# Mutations in an antibody Fv designed against a Lachnospiraceae acylphosphatase

The starting design is an antibody Fv that sits across two helices and the neighbouring loops of an acylphosphatase from Lachnospiraceae. All structures and outcomes here are computer predictions, not measurements.

Target sequence: MTIRRYYKVYGEVQAVGFRHFSKVVADEYHLTGYVRNEYDGSVTIEVQGEEDIVRNFLEEVEKVSYHIEISRFSWENLAICSQETSFSIL

Starting design: VH: EVQLVESGPSLVKPSQTLSLTCSVTGDSITRSVGNWIRKFPGNKLEFMGYISNSGRILYKPSLKSRISITRDTSKNQYFLQLNSVTAEDTATYYCARPDPNNIPLLNIPLYWGQGTSVTVSS VL: DIQMTQTTSSLSASLGDGITISCRASQDILIFLNWYQQKPDGTVKLLIYYASRLHSGVPSRFSGSGSGTDYSLTISNLEQEDIATYFCQQFYNKPLTFGGGTKLEIK

Co-folded model of the target and the binder:
């Protein structure tokens, strides 16, 4: 089942390779969406694909880094974007 | 170019503490992780632990009870202590670090020292 | 811990040959895999990162492939300087773990 999820992520999440590792993980799982740094030091992600993978996405990304520390996050399920074909770093 | 050089005793008696130093030139150790890796006789490599650019430490779980990794940023050095050594700790010990300026390679030990050989025997 | 297995511990080959070294992970590592070369003098160099990406300055006769649990390093057109031990290493999850190494000799 395909879902789309918004994540807002806080912690040691900028300048630690978070966007790069998000892109690698997303591409390997054939997910679409984007990742963007925010001015307040947080990271915004929208990620779409297979439900179990989307639900575990942040855990998968944090696993691969020495430097990423997620202190908290929020999420919300969104409507599917059927025209999206890639995962982008913004 | 960044260079790493391991130093310390080549012979340590069983039950003693092995203490090694990694001296880094060409870049500050505060810009990257520092990894300790050892190679056993028979060529098997083992990751031992790291200390991050912010000072956060991770140890391999099987070593956690007897390993200590520290650094001195003013001397640009990493240190390894391994307590209660046995003959099974005989190995060549390496320090290694990634290139902090290459985001794709941030978690990859890229620059390795030449290694220092340590024998544990009575 | 993620176990990395290189089933071949040593290989002999002739100059100009091609060889393939295999590496298997005990679980999916999502291409988070490196290949290193350790020369007889102890020098360690990164060859391949993310399973298939060639590190800067490494000859194009080196290539990597694989995904999931199964990975390989291919060296074509073997040269004398390729005498070394080759290690795979995963960086998907901590602690980092290495394969047992494959020693290459040229006859």
């Amino acid at each position: 089942m395909t879902i789309r999820r918004y994540y807002k992520v806080y912690g040691e999440v900028q300048a630690v390779g978070f966007r790069h590792f998000s892109k690698v993980v997303a591409d390997e799982y054939h997910l679409t969406g984007y990742v963007r740094n925010e001015y307040d030091g947080s990271v915004t992600i929208e990620v779409q694909g297979e439900e179990d993978i989307v639900r575990n996405f942040l855990e998968e990304v944090e696993k691969v880094s020495y430097h990423i520390e997620i202190s908290r996050f929020s999420w919300e399920n969104l409507a599917i974007c059927s025209q999206e074909t890639s995962f982008s770093i913004l | 170019e960044v260079q790493l050089v391991e130093s310390g005793p080549s012979l340590v008696k069983p039950s003693q503490t092995l203490s090694l130093t990694c001296s880094v030139t060409g870049d500050s150790i505060t810009r990257s992780v520092g990894n300790w890796i050892r190679k056993f006789p028979g060529n098997k490599l083992e990751f031992m632990g790291y200390i991050s650019n912010s000072g956060r430490i991770l140890y391999k779980p099987s070593l956690k009870s007897r390993i200590s990794i520290t650094r001195d940023t003013s001397k640009n050095q990493y240190f390894l202590q391994l307590n209660s050594v046995t003959a099974e700790d005989t190995a060549t010990y390496y320090c290694a670090r990634p290139d902090p300026n290459n985001i794709p390679l941030l978690n990859i030990p890229l620059y390795w020292g030449q290694g220092t050989s340590v024998t544990v025997s009575s | 811990d993620i176990q990395m297995t290189q089933t071949t511990s040593s290989l002999s080959a002739s100059l100009g040959d091609g060889i393939t070294i295999s590496c298997r992970a005990s679980q999916d590592i999502l291409i988070f895999l490196n290949w290193y070369q350790q020369k007889p003098d102890g020098t360690v160099k990164l060859l391949i990162y993310y399973a298939s990406r060639l590190h800067s300055g490494v000859p194009s006769r080196f290539s990597g492939s694989g995904s999931g649990t199964d990975y390989s390093l291919t060296i074509s057109n073997l040269e004398q300087e390729d005498i070394a031990t080759y290690f795979c290493q995963q960086f998907y999850n901590k602690p980092l773990t290495f394969g047992g190494g494959t020693k290459l000799e040229i006859k």

Numbering runs sequentially along each chain. Binder residues are marked VH or VL, and the rest are the target's.

VH Val33, Asn35 and Tyr50 surround Tyr66 in a target loop, while VH Arg56 forms a salt bridge with Glu69. CDR-H3 reaches His20 and Phe21. The VL loops cover the helices, from Val24 to Tyr29 and from Glu60 to Val64. Each design is made from the current lead and compared with it.

## VH proline 104 to histidine and VL asparagine 93 to glutamate

This pair is predicted to be deleterious. In CDR-H3, proline rests against His20, which histidine only grazes. VL Glu93 lies against Lys63 as asparagine did, with no salt bridge despite the opposite charges. Either mutation could be responsible.

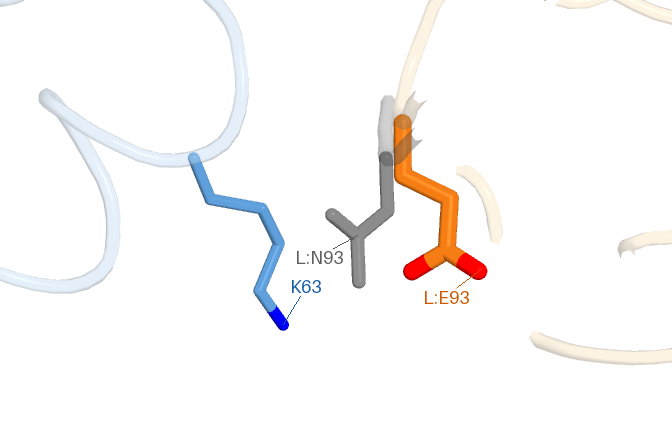
VL asparagine 93 to glutamate beside Lys63, with the old side chain gray, the new one orange and target residues blue. Here and below, any dashes link polar atoms that lie close in one sampled model; the text counts only contacts that most of the models share.

## VL leucine 30 to alanine

The mutation is predicted to be very harmful. This CDR-L1 leucine lies against Glu28 and Tyr29, whereas alanine cannot be placed with confidence. A methyl group is probably too short to cover that patch.

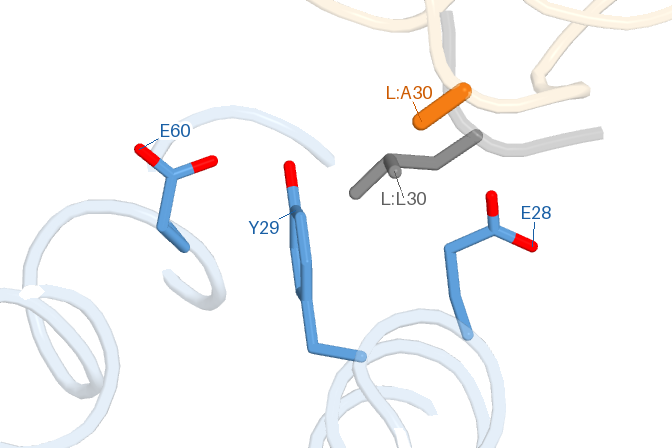
VL leucine 30 to alanine, with Glu28, Tyr29 and Glu60.

## VL tyrosine 50 to glutamine

Glutamine is predicted to be neutral, and the lead stays. It keeps this CDR-L2 position's hydrogen bond to His20 but gives up the ring's packing on His20 and Val24. The ring therefore seems dispensable.

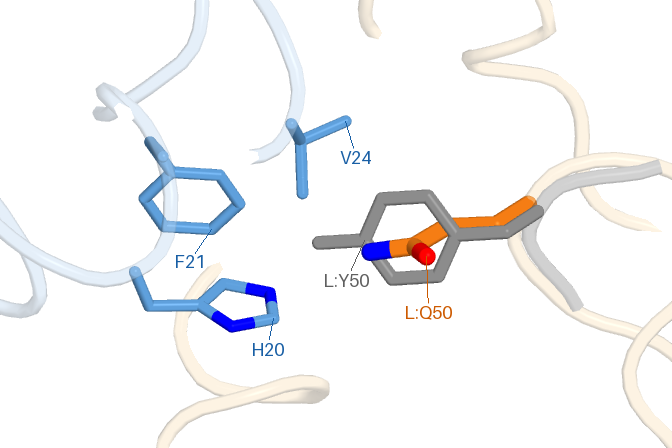
VL tyrosine 50 to glutamine, with His20, Phe21 and Val24.

## VH asparagine 107 to serine

This change is predicted to be beneficial and becomes the current lead. In CDR-H3, serine retains the contact with Phe21 and the hydrogen bonds to the backbone of Val64 and Tyr66, while shedding packing on Ser65 and Tyr66. VH Pro98 now meets Tyr66, so the smaller residue may let the loop settle better.

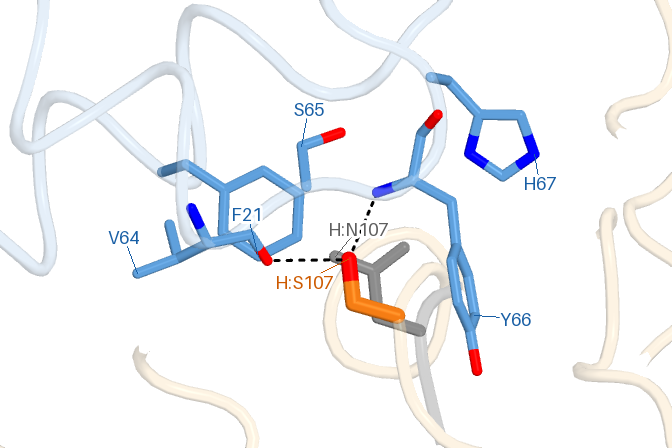
VH asparagine 107 to serine, with Phe21 and Val64 through His67.

## VL asparagine 93 to leucine

Leucine at this CDR-L3 position is predicted to be strongly deleterious. Both side chains only brush Lys63, so the local contacts explain little. The cost may be indirect, since VH Pro98 and VL Leu96 lose their packing on Tyr66.

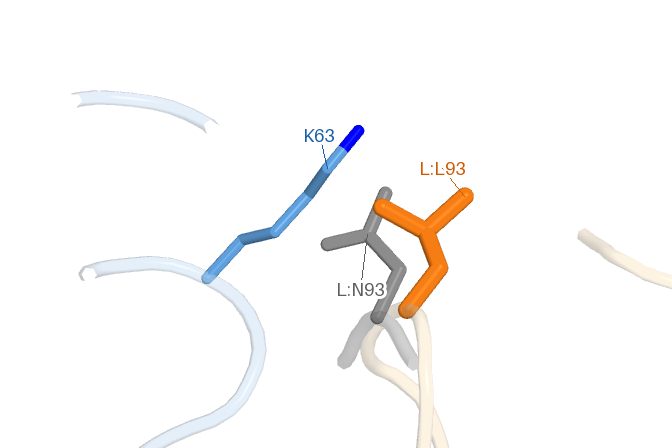
VL asparagine 93 to leucine, beside Lys63.

## VH tyrosine 50 to serine and VH serine 107 to asparagine

Together these are predicted to be harmful. VH Ser50 in CDR-H2 still touches Tyr66, but VH Asn35 loses its hydrogen bond to that residue. VH Asn107 trades Phe21 for Ser65. Undoing the earlier gain plausibly contributes, though the two effects are not separated.

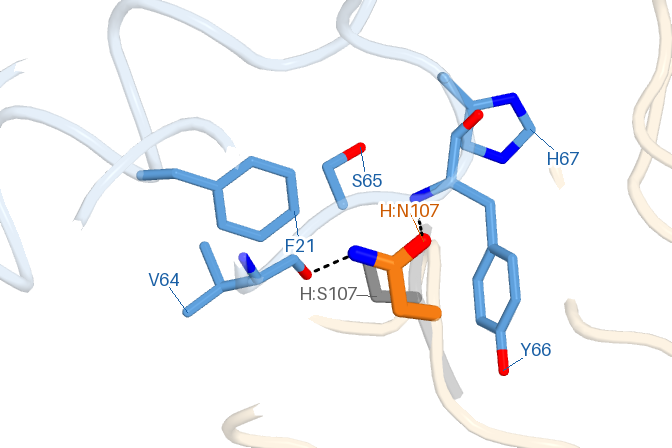
VH serine 107 to asparagine, with Phe21 and Val64 through His67.

## VL leucine 30 to arginine and VL tyrosine 92 to glutamine

The combination is predicted to be deleterious. Arginine keeps leucine's contact with Tyr29, adds a hydrogen bond to it and reaches Glu28. In CDR-L3, however, glutamine loses tyrosine's hydrogen bonds to Glu60 and Lys63 and hardly engages the target. That loss may outweigh the additions, but neither mutation is tested alone.

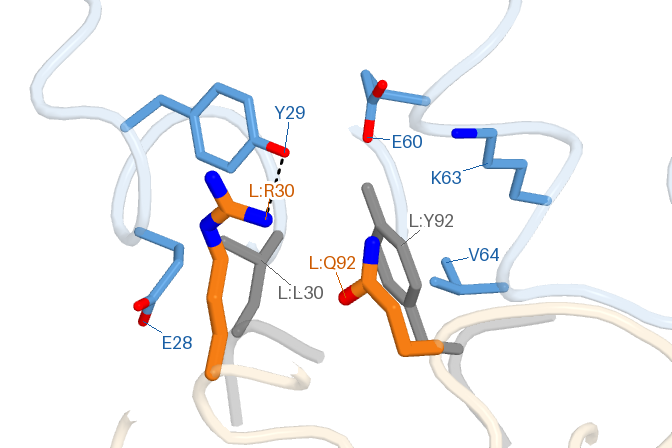
VL leucine 30 to arginine and tyrosine 92 to glutamine, with Glu28, Tyr29, Glu60, Lys63 and Val64.

## VH serine 32 to aspartate and VL tyrosine 92 to arginine

This design is predicted to be helpful, and both mutations enter the current lead. VH Ser32 in CDR-H1 only skims His67, and aspartate makes no steady contact. VL Arg92 replaces tyrosine's hydrogen bonds with a salt bridge to Glu60 and a bond to its backbone. The charge pairing may outweigh repulsion from nearby Lys63, although the gain belongs to the pair.

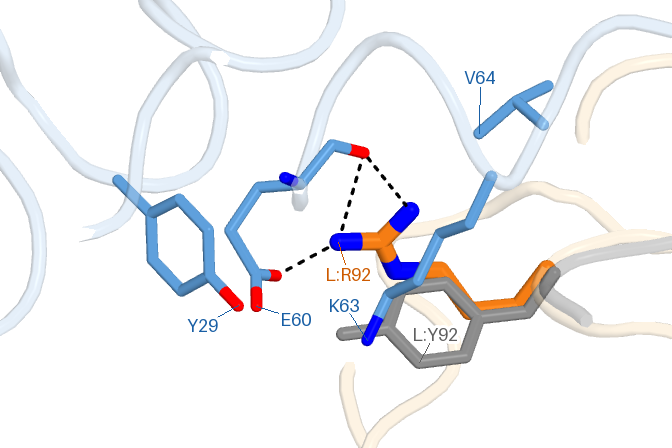
VL tyrosine 92 to arginine, with Tyr29, Glu60, Lys63 and Val64.

## VH proline 104 to aspartate

Aspartate is predicted to be harmful. Like histidine earlier, it largely loses proline's contact with His20. Proline's rigid ring probably both supplies a packing surface and holds CDR-H3 in shape.

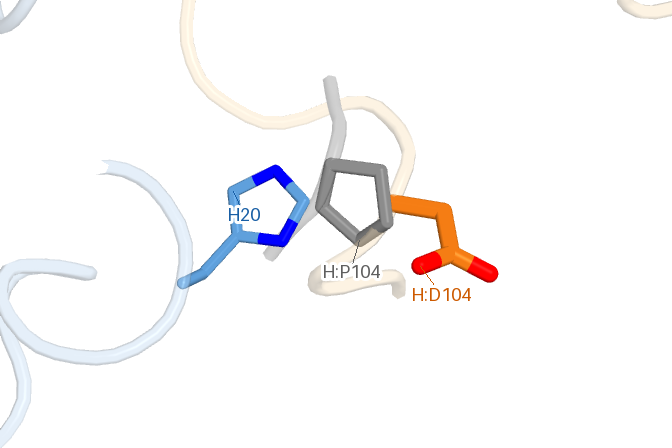
VH proline 104 to aspartate, beside His20.

## VL phenylalanine 91 to leucine

This CDR-L3 mutation is predicted to be highly deleterious. Phenylalanine packs against Val64, which leucine scarcely reaches, and contacts with Gly17, Val24 and Lys63 disappear elsewhere. Hydrophobicity seems insufficient without the ring's reach.

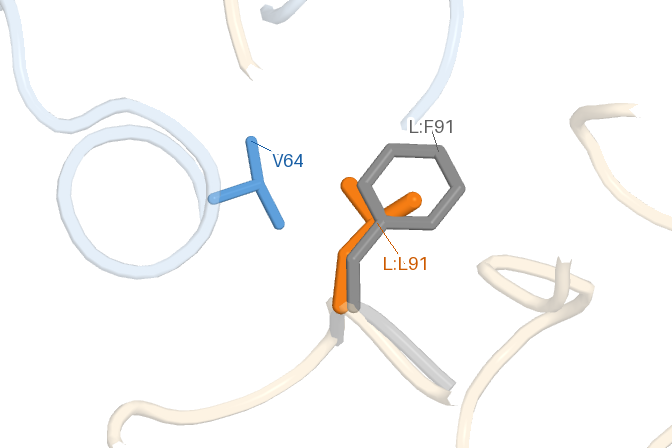
VL phenylalanine 91 to leucine, beside Val64.

## VH tyrosine 50 to phenylalanine and VL leucine 30 to phenylalanine

The double mutation is predicted to be very harmful. Each new ring keeps its predecessor's partners: Tyr66 for VH Phe50, and Glu28 and Tyr29 for VL Phe30. Yet VH Val33 and Asn35 both lose hold of Tyr66. Its pocket appears disturbed, though either mutation could carry the cost.

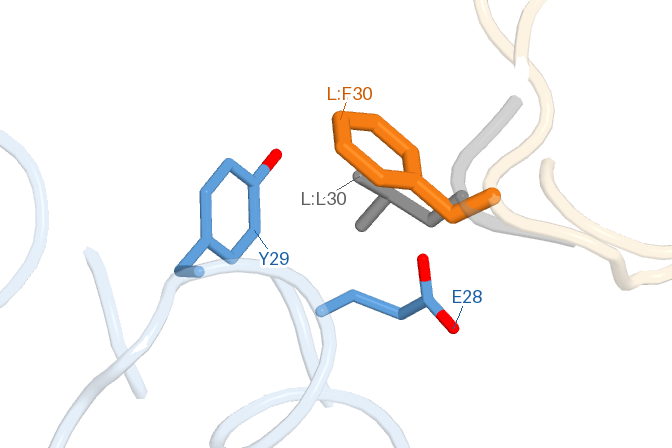
VL leucine 30 to phenylalanine, with Glu28 and Tyr29.

## VH proline 104 to aspartate and VL arginine 92 to tyrosine

This pairing is predicted to be strongly deleterious. Aspartate again slips away from His20. Tyrosine recovers its hydrogen bonds to Glu60 and Lys63 but forfeits the salt bridge. The drop exceeds that for aspartate alone, which suggests that VL Arg92 contributes to the lead.

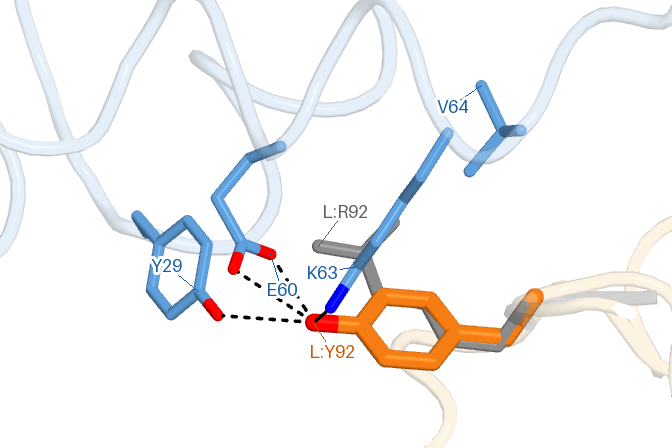
VL arginine 92 to tyrosine, with Tyr29, Glu60, Lys63 and Val64.

## VL leucine 30 to serine

Serine is predicted to be highly harmful. It exchanges leucine's packing on Glu28 and Tyr29 for a hydrogen bond to Glu28, while VL Phe32 loses Val25. A polar bond apparently cannot replace the nonpolar cover.

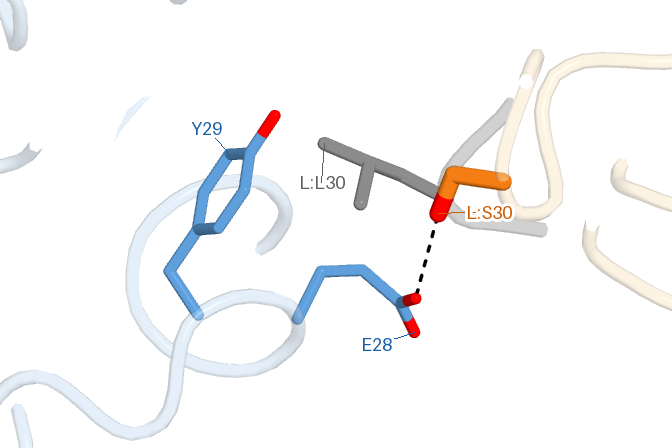
VL leucine 30 to serine, with Glu28 and Tyr29.

## VL phenylalanine 91 to tryptophan

The larger ring is predicted to be harmless, with no clear gain, so phenylalanine stays. Tryptophan keeps the Val64 contact and extends to Phe21, but VH Ser107 loses its hydrogen bond to the Val64 backbone. These changes may cancel.

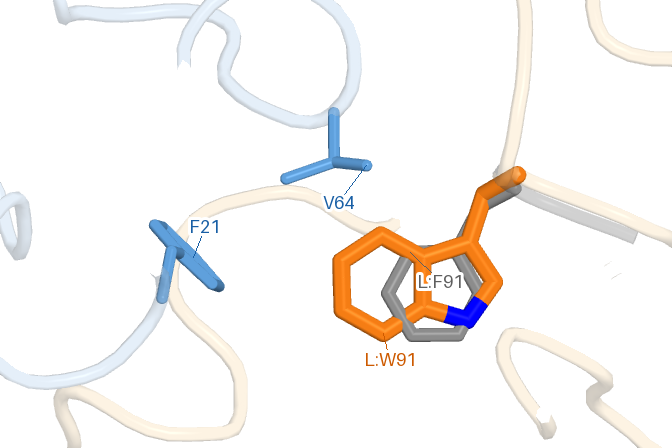
VL phenylalanine 91 to tryptophan, with Phe21 and Val64.

## VH serine 52 to asparagine

Asparagine is predicted to be beneficial and is carried into the current lead. From CDR-H2, serine makes only glancing contact with Tyr66, whereas the longer amide hydrogen-bonds to its backbone. VH Ser107 also gains packing on Val64. The added bond likely helps anchor the target loop.

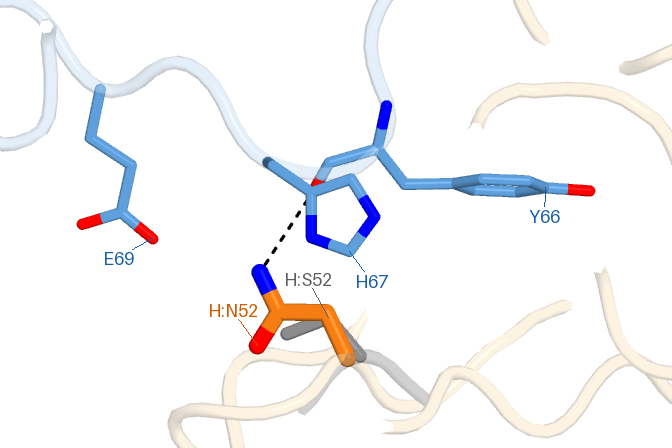
VH serine 52 to asparagine, with Tyr66, His67 and Glu69.

## VL leucine 30 to tryptophan

Here tryptophan is predicted to be severely deleterious. It lies against Glu28 and Tyr29 as leucine does, but other residues lose packing on Gly17, Val25 and Val64. Its bulk may shift how the Fv sits.

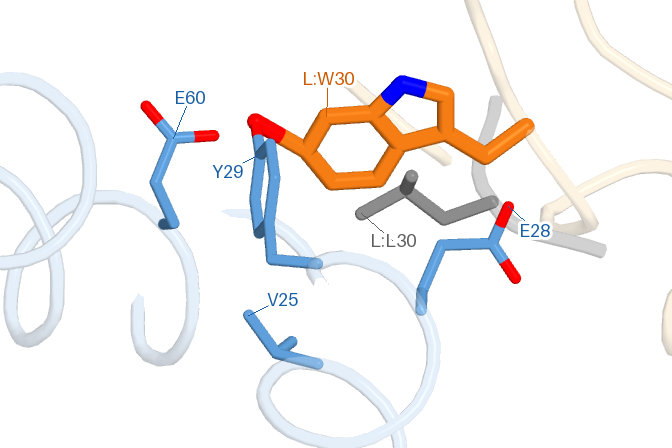
VL leucine 30 to tryptophan, with Val25, Glu28, Tyr29 and Glu60.

## VL leucine 30 to valine

Valine is predicted to be harmful. It preserves the packing on Glu28 and Tyr29, though VH Ser107 loses its packing on Val64. The contacts do not clearly explain the result, but the shorter branch may fit less snugly.

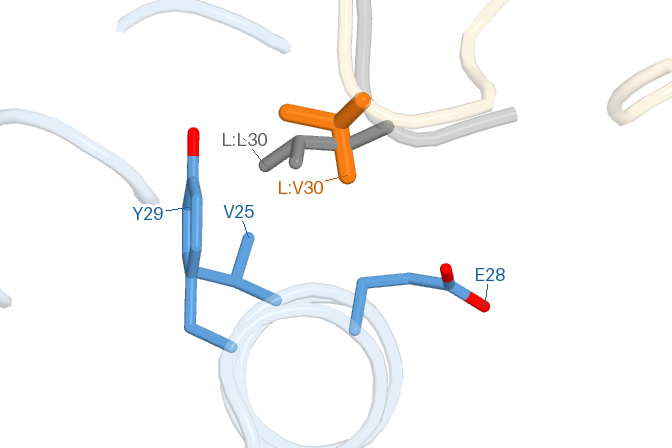
VL leucine 30 to valine, with Val25, Glu28 and Tyr29.

## The final design

The best design carries VH Asp32, Asn52 and Ser107, together with VL Arg92. It is predicted to be far better than the start, and its interface is modelled with confidence.

Final design: VH: EVQLVESGPSLVKPSQTLSLTCSVTGDSITRDVGNWIRKFPGNKLEFMGYINNSGRILYKPSLKSRISITRDTSKNQYFLQLNSVTAEDTATYYCARPDPNNIPLLSIPLYWGQGTSVTVSS VL: DIQMTQTTSSLSASLGDGITISCRASQDILIFLNWYQQKPDGTVKLLIYYASRLHSGVPSRFSGSGSGTDYSLTISNLEQEDIATYFCQQFRNKPLTFGGGTKLEIK

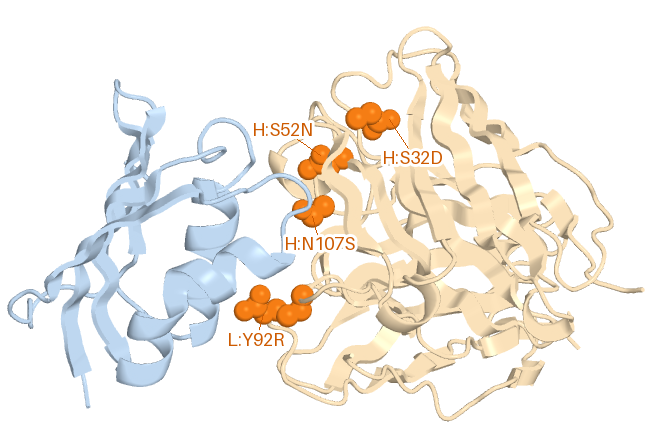
The final complex, with the target pale blue, the binder pale orange and the mutated side chains as orange spheres.

## What this target wants from a binder

The predictions favor enclosing Tyr66 with VH Val33, Asn35, Tyr50 and Pro98, while securing the nearby backbone through polar side chains: asparagine at VH 52 and a small serine at VH 107. They also favor arginine at VL 92 opposite Glu60, alongside the retained VH Arg56 at Glu69.

On the helices, they favor a medium-sized aliphatic leucine at VL 30 against Glu28 and Tyr29, an aromatic ring at VL 91 against Val64, and proline at VH 104 against His20. VL 50 accepts either tyrosine or glutamine, both of which hydrogen-bond to His20.

The changes to avoid, by these predictions, are smaller or bulkier residues at VL 30, leucine at VL 91 or 93, and aspartate at VH 104. Several of the largest predicted losses coincide with loosened packing around Tyr66 or Val25, even where the mutated residue keeps its own contacts.